# Side-chain replacements in a nanobody modelled against 7,8-dihydroneopterin aldolase

Target, 7,8-dihydroneopterin aldolase from Alphaproteobacteria: MKQKIFIENFKTFASIGVYEHEKKDKQEIIINLEIILKKNKNLILDKLNNVSDYGQFRKIILNVIDFTHYNLLETLCDEIVKKIIKIDSVKKVKIKITKPKAFKDCEVSVQFSNN

Starting nanobody (VHH, 112 residues): EVQLVESGGGLVQAGGSLRLSCVASGISVDRGPMAWYRQPPGNERDWVATINRQGTAYADSVKGRFTVSRDNAKNTLYLQMNSLEPEDTATYYCWDRYNDIWGQGTLVTVSS

The predicted pose of the binder on its target:
């Protein structure tokens, strides 16, 4: 049995970009995260200690964003994926980060996966 | 147990200033991102300001008038509110985004 967890439309402000004004001002980003869990036989028992804490993925995102300034969205994606894949219950991670205000007429997104 | 307690609200005339405090217990205010939100009467909670280790961000409506800061020694988050307008009337909440914990709020009323 394959279980997926989604964190959808996680809106936050992050320090991203190569320009000097981007190092002073945070930008809005939207994070969409898809996590595929390893098979967990204990899930059948409906016990809290057998289920991944959805909150931990949210906390990882917040910690990575808070840690430093990122020049590239790709770097931020990579850092979040690296931290989440270290969790024993996690099999695969897919992340998409969007700058919704990158341009007046379009948004820009970067997507990473650990496949 | 983790608690956030806001204080410093009250009645103030337009153009005035107030400083809100959010005292944390059970957590450190520099552990992760902290925020101020406000809920005007009859409306939804609106984002006001955020502080983390990389800096601060403000809603356009308060930029230049409000300043968020934290004092790690007193384990307190502050919101300095200057040039207050009647539209700033709201209940102000601090939010520990990392732990998803809210305070009970402090009411600010700005009279004309």
């Amino acid at each position: 049995m394959k279980q997926k967890i989604f964190i959808e439309n996680f809106k936050t402000f992050a320090s991203i970009g190569v320009y000097e004004h981007e190092k002073k001002d945070k930008q809005e980003i939207i994070i969409n995260l898809e996590i595929i869990l390893k098979k967990n036989k204990n899930l059948i028992l409906d016990k809290l200690n057998n289920v991944s804490d959805y909150g931990q993925f949210r906390k990882i995102i917040l910690n990575v964003i808070d840690f430093t300034h990122y020049n590239l969205l790709e770097t931020l994606c990579d850092e979040i994926v690296k931290k989440i894949i270290k969790i024993d219950s996690v099999k695969k991670v897919k992340i998409k980060i969007t700058k919704p205000k990158a341009f007046k007429d379009c948004e820009v997104s970067v997507q990473f996966s650990n496949n | 147990e983790v608690q956030l307690v806001e204080s410093g609200g009250g009645l103030v005339q337009a153009g005035g200033s107030l400083r809100l405090s959010c005292v944390a217990s059970g957590i450190s205010v520099d552990r992760g991102p902290m925020a101020w939100y406000r809920q005007p009467p009859g409306n939804e909670r609106d984002w006001v300001a955020t502080i983390n280790r990389q800096g601060t961000a403000y809603a356009d409506s308060v930029k230049g008038r409000f300043t968020v800061s934290r004092d790690n020694a007193k384990n307190t988050l502050y919101l300095q509110m200057n040039s207050l307008e009647p539209e700033d009337t709201a209940t102000y909440y601090c939010w520990d985004r990392y732990n998803d914990i809210w305070g009970q709020g402090t009411l600010v009323t700005v009279s004309s």

The target site comprises helical residues (Arg58, Lys59, Leu62, Asn63, Ile65, Asp66, Phe67), strand residues (Phe10, Lys11, Thr12, Phe13, Lys26) and loop residues (Ser15, Asp25, Thr68, His69). Numbering is sequential along each chain, with no antibody scheme applied.

All structures and effects on binding described here come from calculation, not experiment. Each design is built on the current lead and compared with it. Initially that is the starting nanobody, which the model cannot place reliably on the target.

## 1. Y98D

Y98D is predicted to diminish binding. The replacement exchanges an aromatic ring in CDR3 for a short, negatively charged side chain. Neither version docks reliably, so contacts cannot explain the decline.

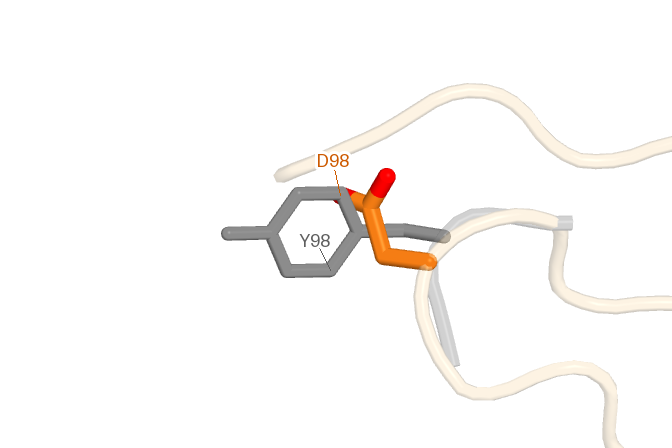
Y98D, with the old binder superposed on the new pose and no target residue near enough to draw; close-ups show old side chains in gray, new ones in orange and target residues in blue. Each close-up shows one of several predicted models, with close polar atoms joined by dashes; a bond that most other predictions lack is treated as absent in the text.

## 2. P33I/N99R

The calculation disfavors P33I/N99R. Isoleucine removes proline's constraint on the CDR1 backbone, while arginine adds length and positive charge to CDR3. The pose remains uncertain, and the two effects cannot be separated.

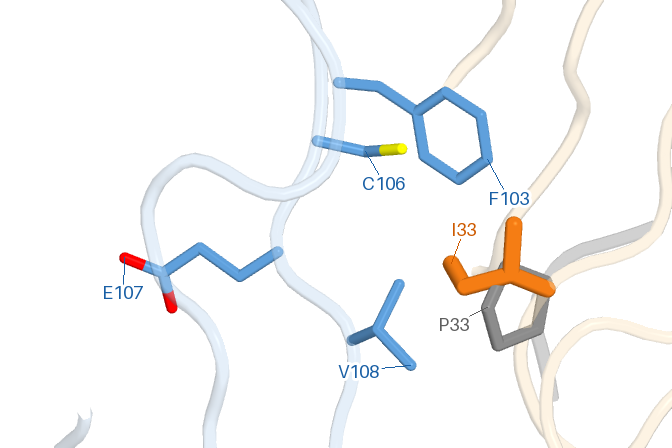
P33I near target Phe103, Cys106, Glu107 and Val108, with the old binder superposed on the new pose.

## 3. Q54M

With Q54M, predicted binding is essentially unchanged. This CDR2 side chain trades a polar amide for a nonpolar thioether of similar length. No dependable interface emerges, and the starting nanobody stays the current lead.

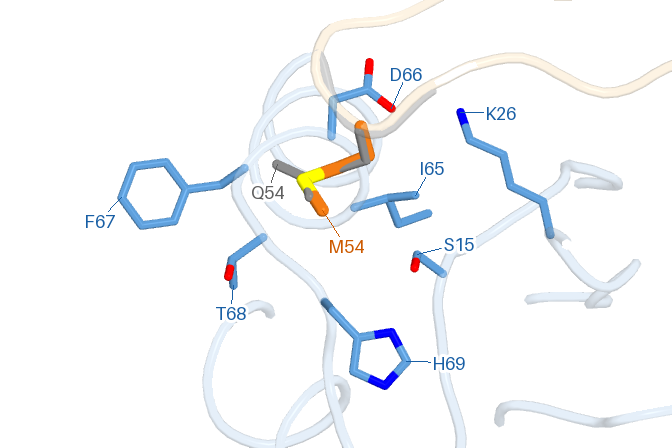
Q54M with target Ser15, Lys26 and Ile65 through His69.

## 4. G55D

Predicted affinity falls with G55D. Glycine permits backbone angles that are costly for most residues, so aspartate may restrict CDR2 as well as adding charge. Without a settled pose, this is conjecture.

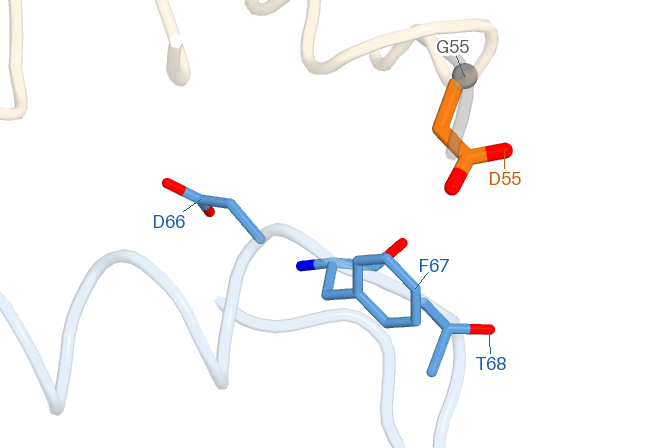
G55D near target Asp66, Phe67 and Thr68, with the old binder superposed on the new pose.

## 5. N52L/Y98L

N52L/Y98L is less likely to bind, by the model. Both replacements remove hydrogen-bonding groups, an amide in CDR2 and a hydroxyl in CDR3. The placement is too uncertain to show whether either loss matters.

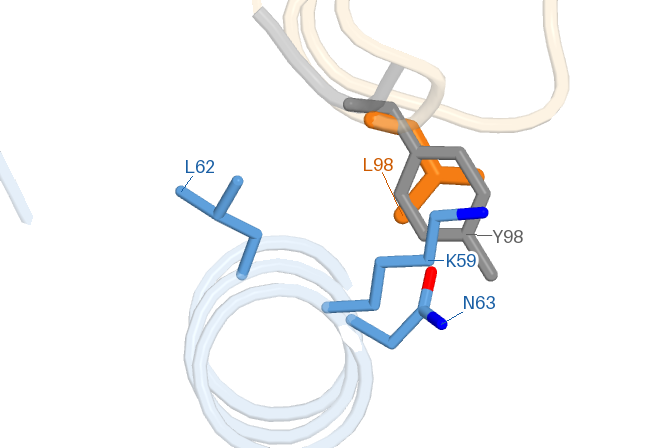
Y98L with target Lys59, Leu62 and Asn63.

## 6. R53P/Y98W

For R53P/Y98W, predicted binding is weaker. Proline removes a positive charge and a backbone NH from CDR2, and tryptophan enlarges the aromatic side chain in CDR3. There are no trustworthy contacts to compare.

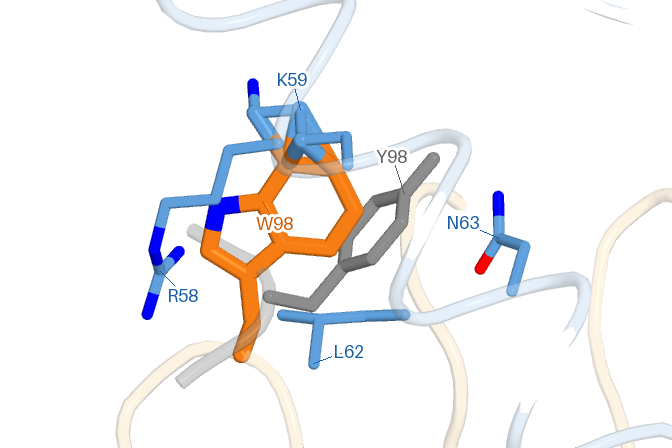
Y98W with target Arg58, Lys59, Leu62 and Asn63.

## 7. T56H/Y98K

T56H/Y98K is disfavored by the calculation. A small CDR2 side chain becomes an imidazole, and the CDR3 tyrosine becomes a flexible cation. The nanobody's orientation is unresolved, leaving the cause open.

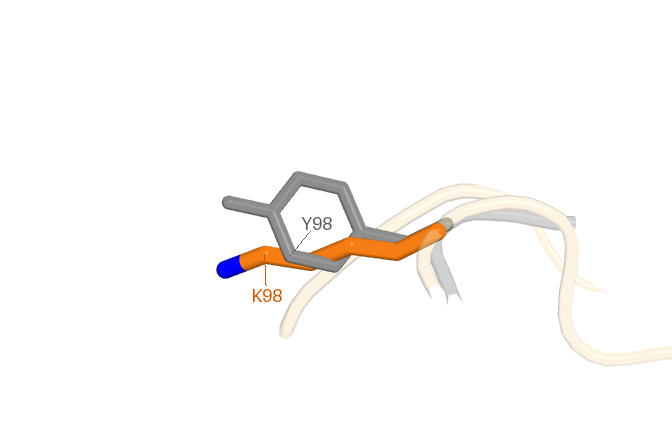
Y98K, with the old binder superposed on the new pose and no target residue within drawing range.

## 8. R53K

R53K lowers predicted affinity. Lysine preserves the positive charge at this CDR2 position but lacks arginine's broad, planar guanidinium group. Charge alone therefore seems insufficient here, although neither pose is firm enough to identify a partner.

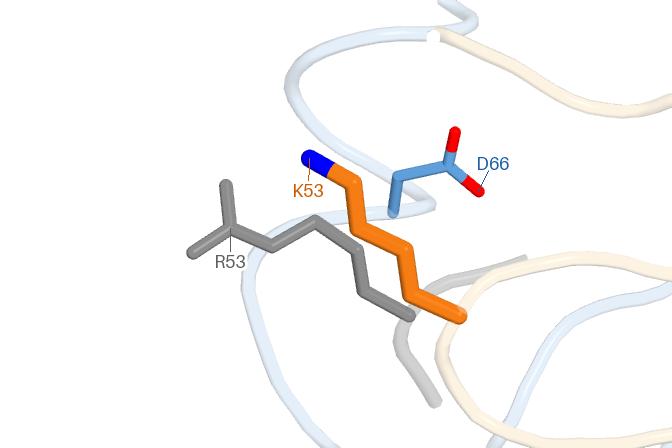
R53K with target Asp66.

## 9. G55Q/Y98N

The pair G55Q/Y98N is predicted to diminish binding. It puts an amide side chain on the CDR2 glycine and shrinks the CDR3 tyrosine to another amide. Both positions have already fared poorly when changed alone, but the ill-defined complex offers no structural explanation.

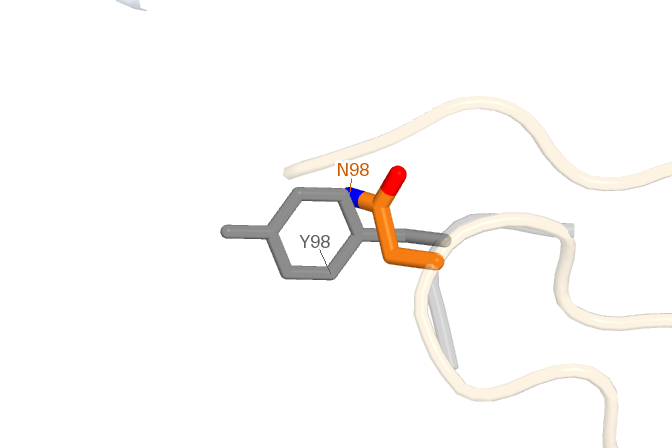
Y98N, with the old binder superposed on the new pose and no target residue close enough to appear.

## 10. N52T/Y98T

With N52T/Y98T, the nanobody is less likely to bind, by the model. Threonine keeps both positions polar while introducing branching next to the backbone of CDR2 and CDR3. No reliable arrangement results, so neither replacement can be singled out.

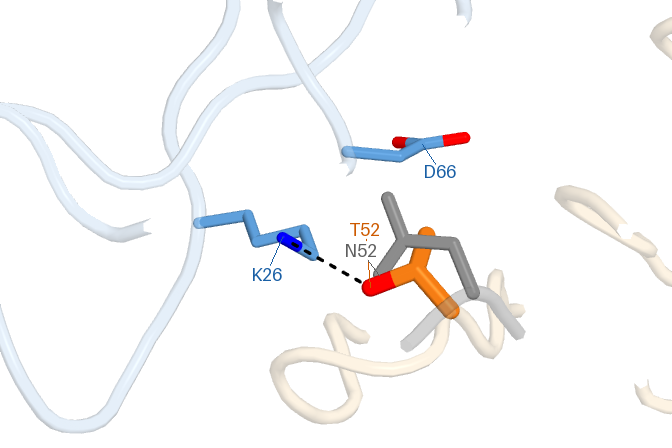
N52T with target Lys26 and Asp66.

## 11. R53N/R97I

Predicted binding is weaker for R53N/R97I. Two arginines give way to a short amide in CDR2 and a branched hydrocarbon in CDR3. The docking is still uncertain. Since losing binder Arg53 was already unfavorable in design 8, the result says little about Ile97 itself.

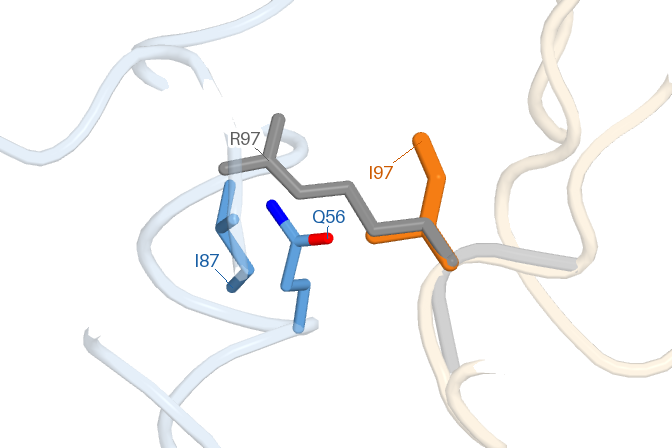
R97I near target Gln56 and Ile87, with the old binder superposed on the new pose.

## 12. R97Q

R97Q is predicted to boost binding greatly. The arginine version has no dependable contacts, whereas the nanobody now adopts a defined pose. Gln97, in CDR3, hydrogen bonds to target Thr12 and to the backbone of target Lys11. It also rests against target Leu62, and its own backbone hydrogen bonds to target Arg58.

Glutamine thus links a strand and a helix of the site. A plausible reading is that its neutral amide supplies suitable hydrogen bonds where a longer, positive arginine would be crowded or repelled by the target's Lys11 and Arg58. This design becomes the current lead.

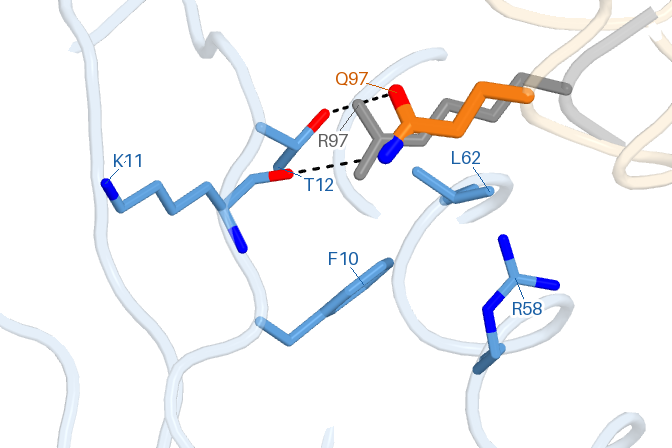
R97Q with target Phe10, Lys11, Thr12, Arg58 and Leu62.

## 13. V29G/G55S

Predicted affinity falls sharply with V29G/G55S. In the current lead, Val29 of CDR1 has no persistent target contact and Gly55 of CDR2 only grazes target Lys26, yet after the replacements the defined pose disappears.

Such slight contacts do not explain the loss. Removing valine may loosen CDR1, or serine may disturb a CDR2 conformation that needs glycine, which would fit designs 4 and 9. The pair is not carried forward.

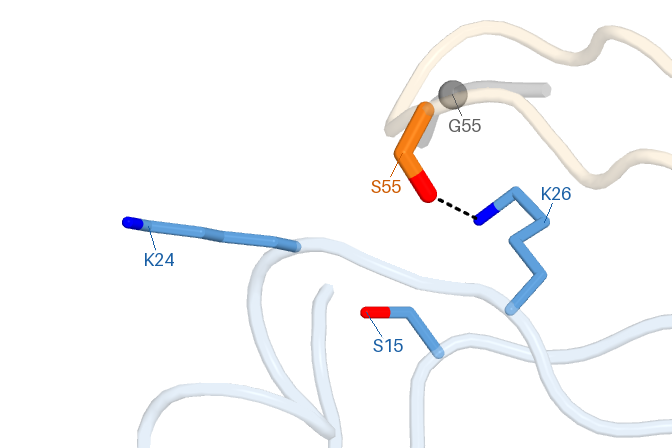
G55S with target Ser15, Lys24 and Lys26.

## 14. N52S/Q54R

The calculation favors N52S/Q54R. In CDR2, Ser52 keeps the hydrogen bond that Asn52 makes to target Lys26 but gives up the packing against it. Arg54, like Gln54, lies against target Ser15, Asp66 and Thr68 and hydrogen bonds to the Asp66 backbone. It exchanges glutamine's hydrogen bond to the target Phe67 backbone for packing on that residue.

The longer, positive arginine may suit the helix end near the acidic Asp66, while the compact serine may leave more room for Lys26. Neither replacement is tested alone, and both enter the current lead.

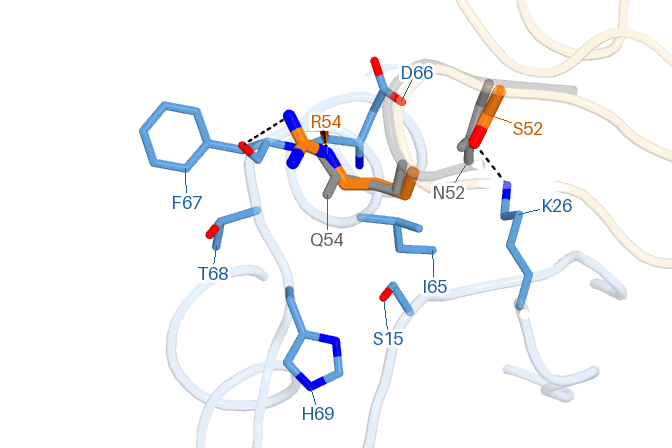
Q54R and N52S with target Ser15, Lys26 and Ile65 through His69.

## 15. R31D/D100N

R31D/D100N gives weaker predicted binding. Arg31 in CDR1 hydrogen bonds to target Asn63, which the shorter Asp31 only brushes. In CDR3, Asp100 and Asn100 both make marginal contact with target Arg58.

The lost hydrogen bond may contribute, as may the charge reversal in CDR1 or the removal of a negative charge near Arg58. These possibilities cannot be distinguished, and the current lead stands.

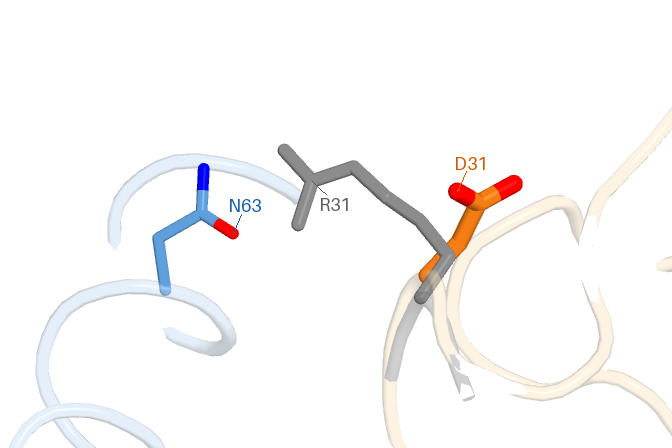
R31D with target Asn63.

## 16. V29I/T50H

Predicted affinity rises with V29I/T50H. Ile29 in CDR1, like valine, makes no lasting contact with the target. In CDR2, His50 preserves threonine's packing against target Phe13 and adds a hydrogen bond to target Lys26. Elsewhere, the backbones of binder Gly55 and Tyr98 gain hydrogen bonds to target Lys26 and Arg58, respectively, while binder Arg31 loses its bond to target Asn63.

An imidazole can both lie against an aromatic ring and accept a hydrogen bond from lysine, which may suit this spot, but an indirect contribution from Ile29 cannot be excluded. The Arg31 bond appears dispensable in this setting. Both replacements join the current lead.

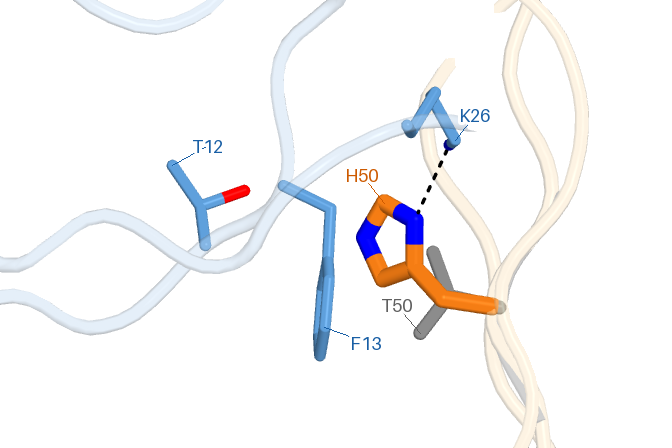
T50H with target Thr12, Phe13 and Lys26.

## 17. S52G/W95D

S52G/W95D is strongly disfavored by the calculation. Beforehand, Ser52 in CDR2 hydrogen bonds to target Lys26, and Trp95 in CDR3 sits at the edge of contact with target Arg58. Afterward, the model can no longer position the nanobody reliably.

Glycine removes the hydroxyl available to Lys26, and exchanging a large aromatic group for aspartate could disrupt support for CDR3. Either or both may be responsible, and neither is retained.

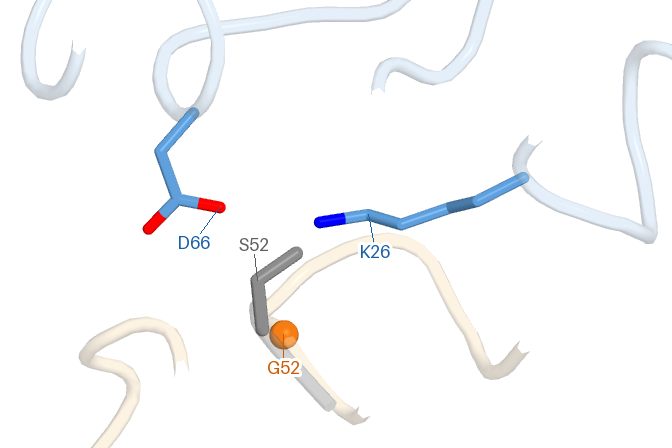
S52G with target Lys26 and Asp66.

## The resulting design and what the target favors

The best design overall is design 16, which carries V29I/T50H/N52S/Q54R/R97Q. Its predicted binding is far stronger than that of the starting nanobody, although the modelled interface is only moderately certain.

Final sequence: EVQLVESGGGLVQAGGSLRLSCVASGISIDRGPMAWYRQPPGNERDWVAHISRRGTAYADSVKGRFTVSRDNAKNTLYLQMNSLEPEDTATYYCWDQYNDIWGQGTLVTVSS

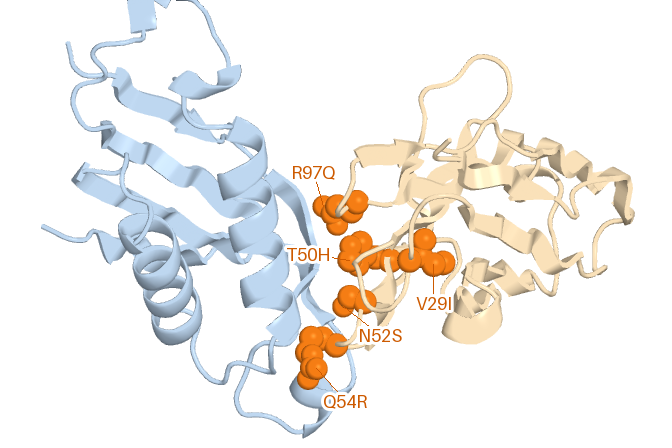
The whole final complex, with the target in pale blue, the binder in pale orange and side chains that differ from the start as orange spheres.

The predictions favor a neutral, polar side chain at binder position 97, where glutamine reaches target Lys11 and Thr12 while packing on Leu62. This is the only gain traced to a single replacement. Next to it, binder Tyr98 lies along target Lys59, Leu62 and Asn63, hydrogen bonding to Asn63 and, through its backbone, to Arg58. Binder Pro33 also covers Leu62.

In CDR2, the favored arrangement surrounds target Lys26 with hydrogen bonds from His50, Ser52 and the backbones of Gly55 and Thr56. Target Phe13 is met by the binder's His50, Ala57 and framework Trp47, suggesting a need for ring or nonpolar surfaces there. Long, positive side chains appear to suit the region around target Asp66: binder Arg53 forms a salt bridge with it, and Arg54 bonds to its backbone while packing on target Ser15 and Thr68.

The calculations argue against arginine at binder position 97 and against replacing Arg53, Gly55 or Tyr98. Every design altering those three is disfavored, though mostly in pairs and without a reliable pose. The large predicted losses with V29G/G55S and S52G/W95D also counsel caution about introducing glycine or changing residues merely because they make little contact with the target.